# Side-chain changes in a nanobody designed against a Corynebacterium mastitidis protein

The target was a cytoplasmic protein from Corynebacterium mastitidis, or possibly one domain of it.

Target sequence: MGIDHHRLYAETTELSESLPGAEVYSFTPGWEAARVCGKWFMLTTVLKEERIVILKAAPEDAMALRQMYREITTGYHMNKRHWITVRAGGGMSAELLRELVTDSYRAVLGTIPRSRRPLGWERYLA

Starting nanobody, numbered sequentially: EVQLVESGGGLVRAGGSLRLSCAASLRGFGGSLYLLGWFRQDPGKEREFVAAILNIDGRTSYPDSVKGRFTISKDNARNAVYLQMNNLKPEDTAVYYCAVRRFGGPDPDYYYYWGQGTQVTVSS

A model of the two together, with the target as the first chain:
């Protein structure tokens, strides 16, 4: 069952806020982002009256996801090889969305030295 | 640990069909997105992507060379992945490898893990 654009925003921001050391904030008018240790793993805005969520993904992951889901396109205003844009739609389940947000967080967390990682990080980097 | 074991390869005439199986032991992959798939390789050449299926909802991907002829599927209860190959052509002759790729990080261990391969030979 796919999510609508209200749930896309709510689920994304609520999950992002719940991740260890993560903070959702408004970084410029019309845009919110989530960061961990100063590094972005989620951005969101409204584009042409449609909620979009922008997430980090490894280039091979991003390419596979774009081929499999019409709701997933290249990253808007971000490096298109490492970021994807996620939209609401029939193929975008809440479960998939949560995994994509979590994977983006993992990707960023993995670039942070162990001594600087937030408490609870071990749950996400197995 | 990751263990992938292919079976079902063999000799078949052009126009025929084969079904490959891959028994997948994916301990430690819980809660992650991952692709299960098939690649093939001729001697001396790079491995060629053949089919992939995403774990969470069964979405699939195929290159044009096999689209419409090959179908990937998975059986979650048996931890198995299958490749149904129809209308086989001599150019489909190759060693076929089961593979898995875990999503979600820069760690090299999120690249492909490979089985040992199974030979498919399509005769004219």
């Amino acid at each position: 069952m796919g999510i609508d654009h209200h749930r896309l925003y709510a689920e994304t921001t609520e999950l992002s806020e719940s991740l260890p050391g993560a903070e959702v904030y408004s970084f410029t008018p019309g845009w919110e982002a989530a960061r961990v240790c100063g590094k972005w793993f989620m951005l969101t805005t409204v584009l042409k009256e449609e909620r979009i969520v922008i997430l980090k993904a490894a280039p091979e992951d991003a390419m596979a996801l774009r081929q499999m889901y019409r709701e997933i396109t290249t990253g808007y205003h971000m490096n298109k090889r490492h970021w994807i844009t996620v939209r609401a739609g029939g193929g975008m389940s809440a479960e998939l969305l949560r995994e994509l947000v979590t994977d983006s967080y993992r990707a960023v967390l993995g670039t942070i030295p162990r001594s600087r990682r937030p408490l609870g990080w071990e749950r996400y980097l197995a | 640990e990751v263990q992938l074991v292919e079976s079902g390869g063999g000799l078949v005439r052009a126009g025929g069909s084969l079904r490959l199986s891959c028994a997948a032991s994916l301990r430690g992959f819980g809660g992650s997105l991952y692709l299960l798939g098939w690649f093939r390789q001729d001697p001396g050449k790079e491995r060629e992507f053949v089919a992939a299926i995403l774990n969470i909802d069964g979405r699939t991907s195929y290159p044009d060379s096999v689209k419409g002829r090959f179908t990937i599927s998975k059986d979650n209860a048996r931890n198995a992945v299958y490749l149904q190959m129809n209308n086989l052509k001599p150019e489909d002759t190759a060693v076929y490898y089961c593979a898995v790729r875990r999503f979600g990080g820069p760690d090299p261990d999120y690249y492909y893990y490979w089985g040992q391969g199974t030979q498919v030979t399509v005769s004219s």

All structures and outcomes below were predicted computationally, and none was tested in the laboratory.

## The CDR3 and CDR1 loops

The first mutant, G104A in CDR3, was expected to reduce affinity. The backbone of Gly104 had formed a hydrogen bond with target Asp61, whereas alanine only grazed the target's Asp61, Asp103, Arg106 and Ala107. Glycine allows backbone angles that other residues resist, and the bond may have depended on that freedom. A new hydrogen bond from binder Tyr112 to target Glu60 did not compensate.

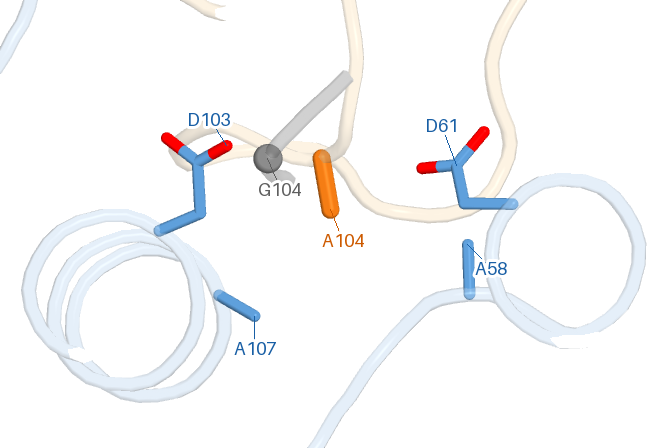
G104A near target Ala58, Asp61, Asp103 and Ala107, with the old side chain in gray, the new one in orange and target residues in blue. These views use one predicted model apiece and draw its polar contacts as dashes; the discussion ignores those that don't recur across predictions.

S32G+G105A, in CDR1 and CDR3 respectively, was expected to enhance affinity and became the best design so far. Ser32 had brushed target Glu99 and Arg106, and glycine brushed only Glu99. Gly105 had lightly touched target Ala107, and alanine made no lasting contact. The bond from binder Tyr112 to target Glu60 appeared again, but having also arisen with G104A, it did not guarantee a gain. The contacts gave no clear explanation, and neither change could be credited alone.

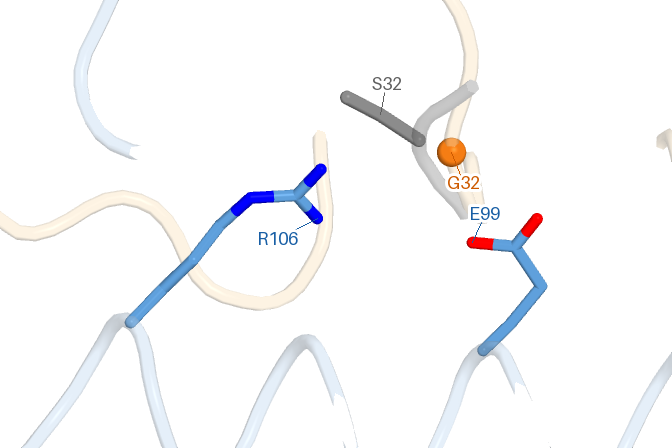
S32G, shown with target Glu99 and Arg106.

## CDR2 and CDR3 around target residues 60 to 69

A large drop in affinity was predicted for L54Y+Y112L. In CDR2, Leu54 had rested against target Met68 and Tyr69, while in CDR3, Tyr112 had lain against target Glu60 and hydrogen-bonded to it. The mutant could not be placed reliably on the target. Tyrosine may have crowded position 54, and leucine lacks a hydroxyl for the bond at 112, but the two effects were not separated.

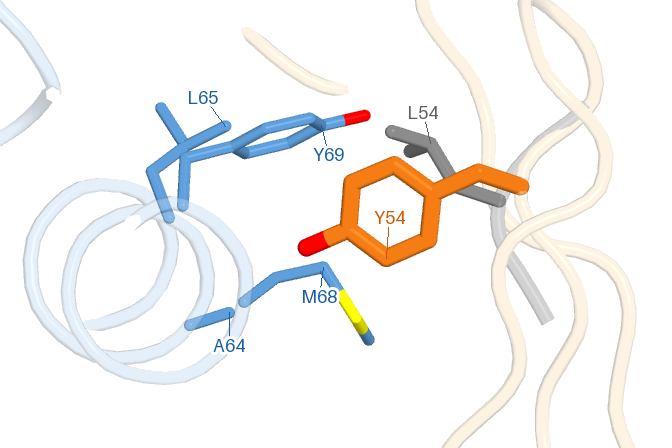
L54Y, shown with target Ala64, Leu65, Met68 and Tyr69.

R59I+F103K was also expected to reduce affinity sharply. Arg59 in CDR2 had lain along target Met68 and Tyr69 and donated a hydrogen bond to the Met68 backbone. Phe103 in CDR3 had covered target Asp61 and Leu65. With a branched hydrocarbon replacing the arginine and a charge replacing the ring, no dependable binding mode emerged. Either change could have been responsible.

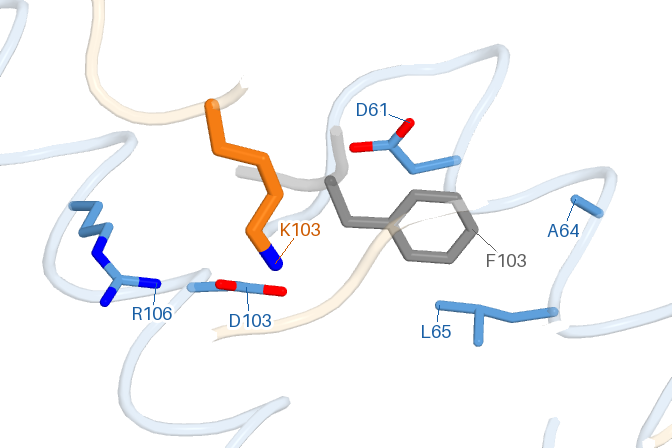
F103K overlaid on the earlier design's pose, with target Asp61, Ala64, Leu65, Asp103 and Arg106.

R59K left the expected affinity essentially unchanged and was not adopted. Lysine stayed against target Met68 and Tyr69 but lost the backbone hydrogen bond. That bond therefore seemed dispensable, at least when the side chain remained long, flexible and positively charged.

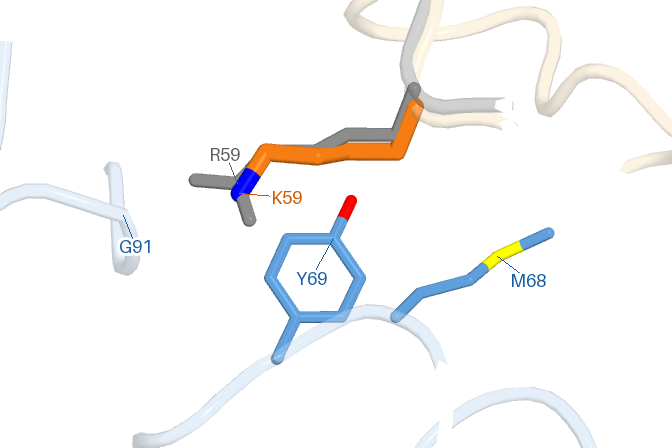
R59K, shown with target Met68, Tyr69 and Gly91.

With F103W, expected affinity fell steeply. Phenylalanine had fitted against target Asp61 and Leu65, but the tryptophan mutant had no well-defined position on the target. Since both residues are aromatic, the likelier problem was that the larger indole ring did not fit.

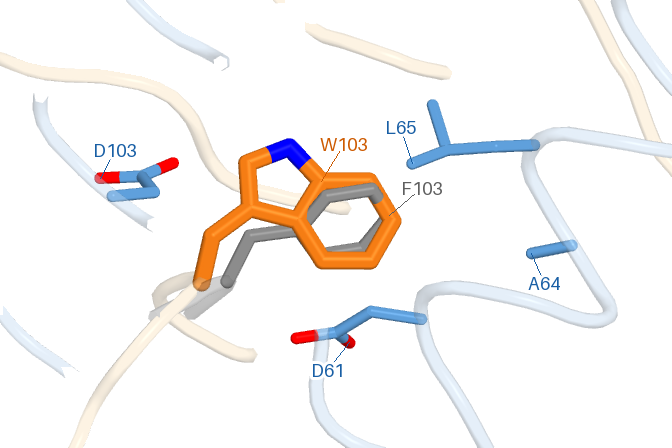
F103W, shown with target Asp61, Ala64, Leu65 and Asp103.

## CDR3 and CDR1 along the target's helices

P106I, in CDR3, was expected to enhance affinity and was carried forward. In the best design so far, Pro106 had contacted target Leu125. Isoleucine instead reached the target's Arg106, Leu109 and Trp121, a surface whose aliphatic and aromatic groups suit a nonpolar side chain. The gain could have come from this packing or from releasing proline's constraint on the loop backbone.

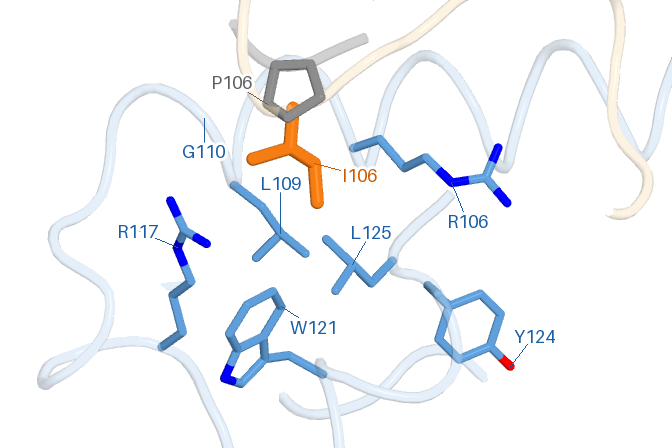
P106I, shown with target Arg106, Leu109, Gly110, Arg117, Trp121, Tyr124 and Leu125.

The CDR1 change L33F brought a large predicted loss of affinity. Leu33 had nestled against Leu96, Glu99 and Leu100 on a target helix, and with phenylalanine the complex could not be modelled with confidence. The side chain was still hydrophobic, which suggested that a larger, rigid ring was the wrong shape for this site.

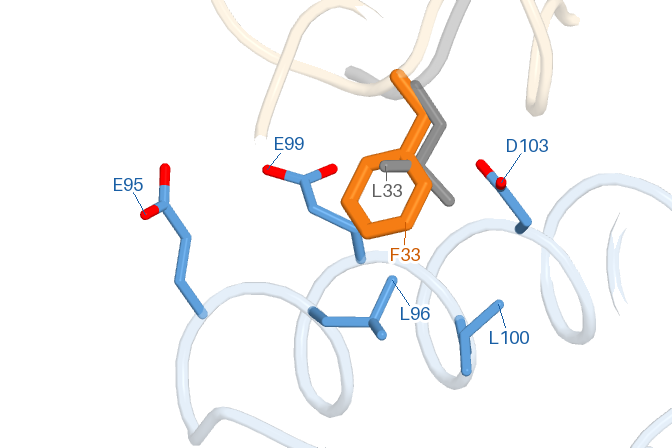
L33F overlaid on the earlier design's pose, with target Glu95, Leu96, Glu99, Leu100 and Asp103.

Y112E was expected to reduce affinity. Tyr112 had offered target Glu60 both a ring to lie against and a hydroxyl to bond with, whereas glutamate made no persistent target contact, plausibly because the carboxylates repelled each other. Binder Arg102 also came close to target Arg106, another pairing of like charges.

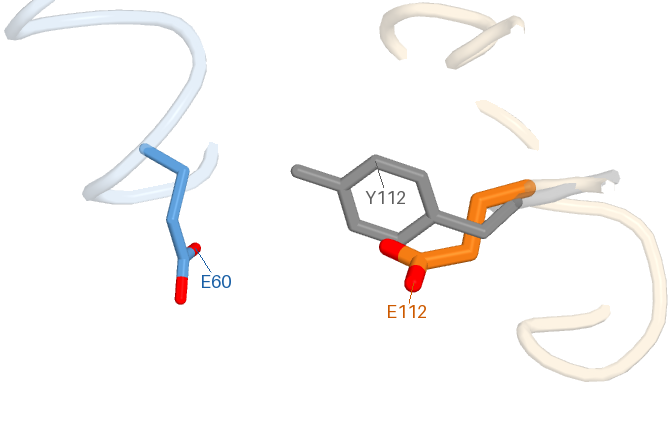
Y112E, shown with target Glu60.

No appreciable change in affinity was predicted for F103L, and phenylalanine was retained. Leucine contacted target Asp61 and Leu65 just as the ring had. Taken with the tryptophan result, this implied that the position needed a moderately sized hydrophobic group, which did not have to be aromatic.

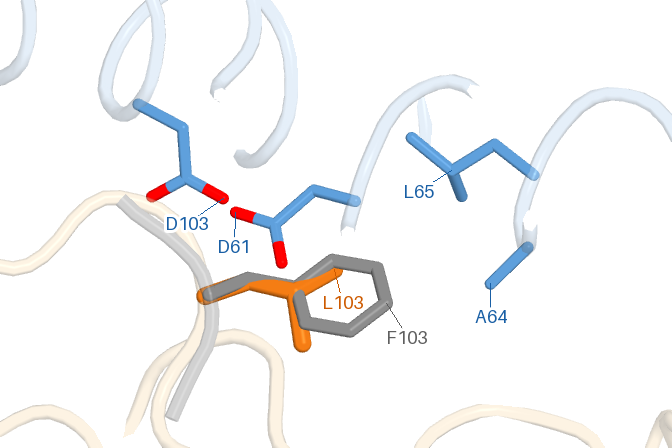
F103L, shown with target Asp61, Ala64, Leu65 and Asp103.

## CDR2 at target Gln67, Met68 and Tyr69

R59W was expected to reduce affinity. Like arginine, tryptophan lay against target Met68 and Tyr69 and bonded to the Met68 backbone, but contacts shifted elsewhere. Binder Arg101 gained a hydrogen bond to the backbone of target Glu60, and binder Phe103 reached target Ala64 and Met68. Meanwhile, the binder's Leu33, Asp57 and Ile106 lost their packing with the target's Glu99, Tyr69 and Leu109, respectively. Added bulk or the missing charge may have altered how the nanobody sat.

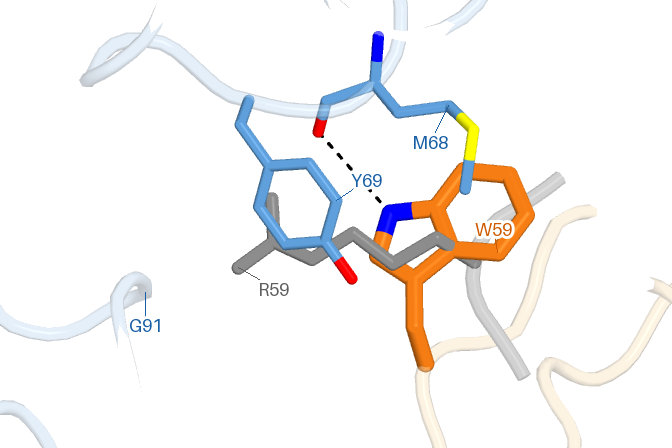
R59W, shown with target Met68, Tyr69 and Gly91.

For L54I+R59L, the expected reduction in affinity was large. Ile54 kept leucine's contact with target Met68 but not with Tyr69, and Leu59 touched both without arginine's hydrogen bond. Binder Phe103 gained contact with target Ala64, but binder Leu35 parted from target Met68, and binder Ile106 from target Leu109 and Trp121. The looser fit extended well beyond CDR2 and could not be assigned to either change.

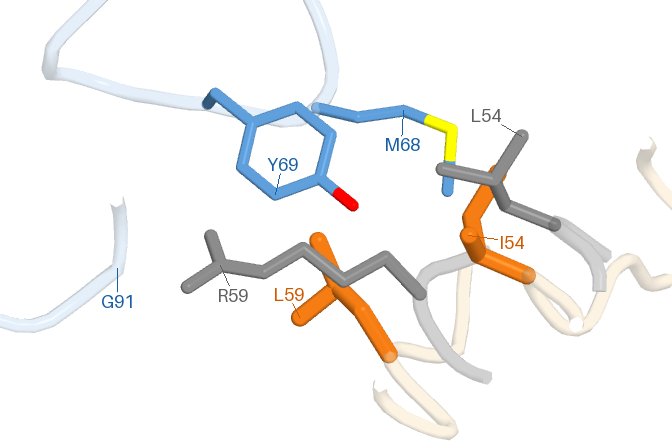
L54I+R59L, shown with target Met68, Tyr69 and Gly91.

S61N, also in CDR2, was expected to have little effect on affinity and was not kept. Asparagine reproduced the hydrogen bond from Ser61 to target Gln67 and added nothing further, so the two small polar residues appeared interchangeable.

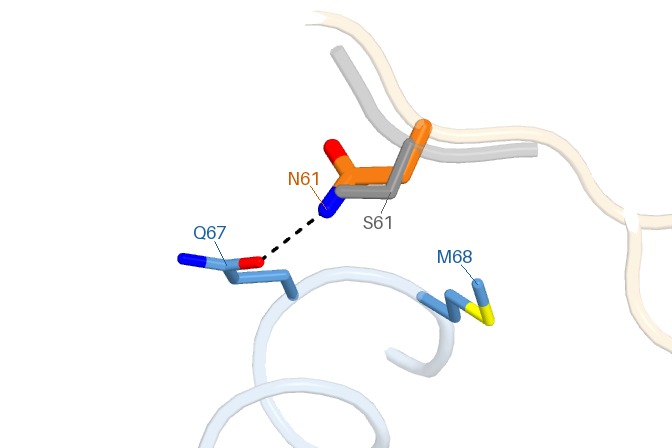
S61N, shown with target Gln67 and Met68.

Expected affinity declined with R59M. Methionine preserved the contacts with target Met68 and Tyr69 but not the backbone hydrogen bond, and binder Ile106 drew away from target Leu109 and Trp121. Lysine had lacked the same bond without penalty, while tryptophan had kept it and fared worse. Positive charge was thus the most consistent feature of the tolerated residues, although no salt bridge from position 59 was seen.

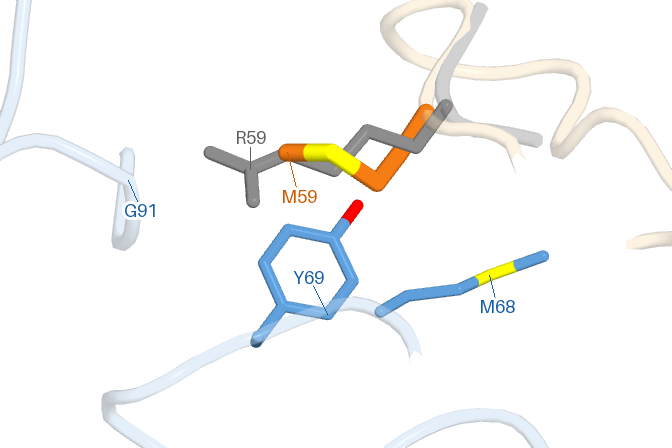
R59M, shown with target Met68, Tyr69 and Gly91.

S61Y was expected to enhance affinity, making this mutant the best design so far. Tyrosine gave up serine's hydrogen bond to target Gln67 and instead spread across the target's Ala64, Gln67 and Met68. Covering this partly nonpolar helix face was apparently worth more than the bond that serine or asparagine could offer.

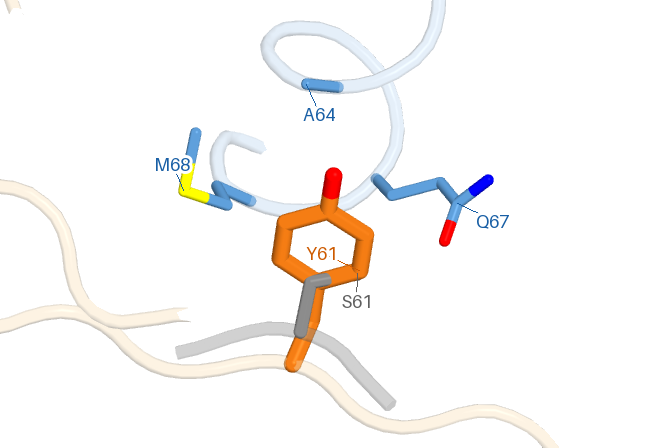
S61Y, shown with target Ala64, Gln67 and Met68.

## CDR3 near the target's C-terminus

I106G was predicted to leave affinity about the same, and isoleucine stayed. In the best design so far, Ile106 had contacted the target's Arg106, Leu109, Trp121 and Leu125. Glycine only skimmed target Arg106, Ala107 and Leu125, and binder Arg102 lost its contact with target Ala126. That so much packing could go without a clear cost suggested that P106I had helped mainly by removing proline, although glycine and proline were never compared in the same background.

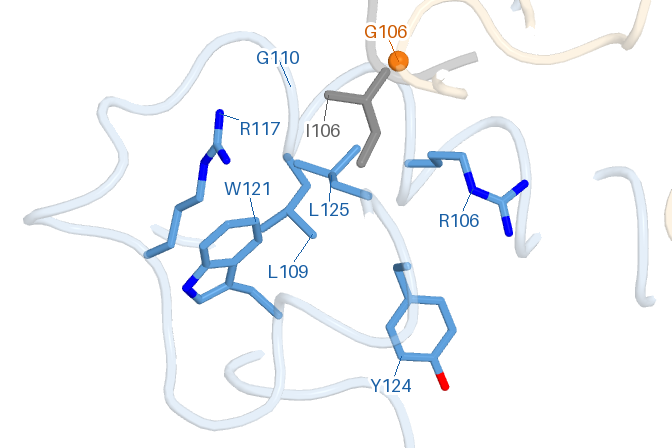
I106G, shown with target Arg106, Leu109, Gly110, Arg117, Trp121, Tyr124 and Leu125.

## The resulting interface

The best design overall combined S32G+G105A+P106I+S61Y. It was expected to enhance affinity greatly over the starting nanobody, and its interface was modelled with confidence.

Final sequence: EVQLVESGGGLVRAGGSLRLSCAASLRGFGGGLYLLGWFRQDPGKEREFVAAILNIDGRTYYPDSVKGRFTISKDNARNAVYLQMNNLKPEDTAVYYCAVRRFGAIDPDYYYYWGQGTQVTVSS

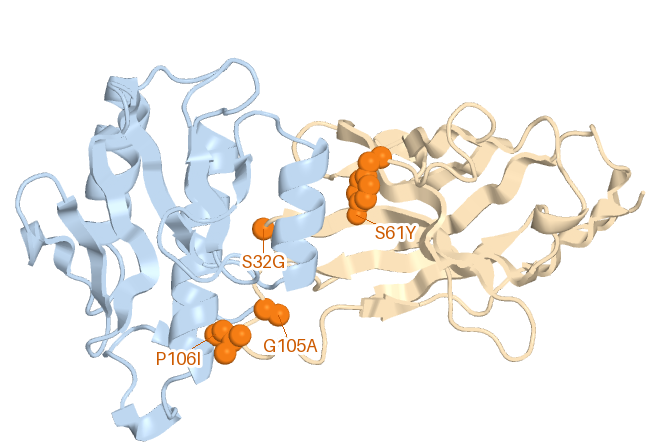
The final complex, with the target in pale blue, the binder in pale orange and side chains that differ from the start as orange spheres.

Around target Met68 and Tyr69, the predictions favored a closely fitted surface formed by the binder's Leu35, Leu54, Asp57 and Arg59, with Asp57 hydrogen-bonded to Tyr69. Binder position 59 did best with arginine or lysine, and position 61 with a tyrosine covering the neighboring helix face. Leu54 was changed only in pairs, so its own requirements remained uncertain.

At the target's acidic Glu60 and Asp61, the favored design supplied salt bridges from Arg101, which was never varied, and hydrogen bonds from Tyr112 and the Gly104 backbone. Binder position 103 suited phenylalanine or leucine against target Leu65. The target helix bearing Leu96 and Leu100 was met by binder Leu33, with the unvaried Ile56 alongside. Binder position 106 was more permissive, accepting isoleucine or glycine.

The predictions disfavored larger rings at binder positions 33 and 103, uncharged residues at 59, alanine in place of Gly104, and an acidic side chain at 112 facing target Glu60.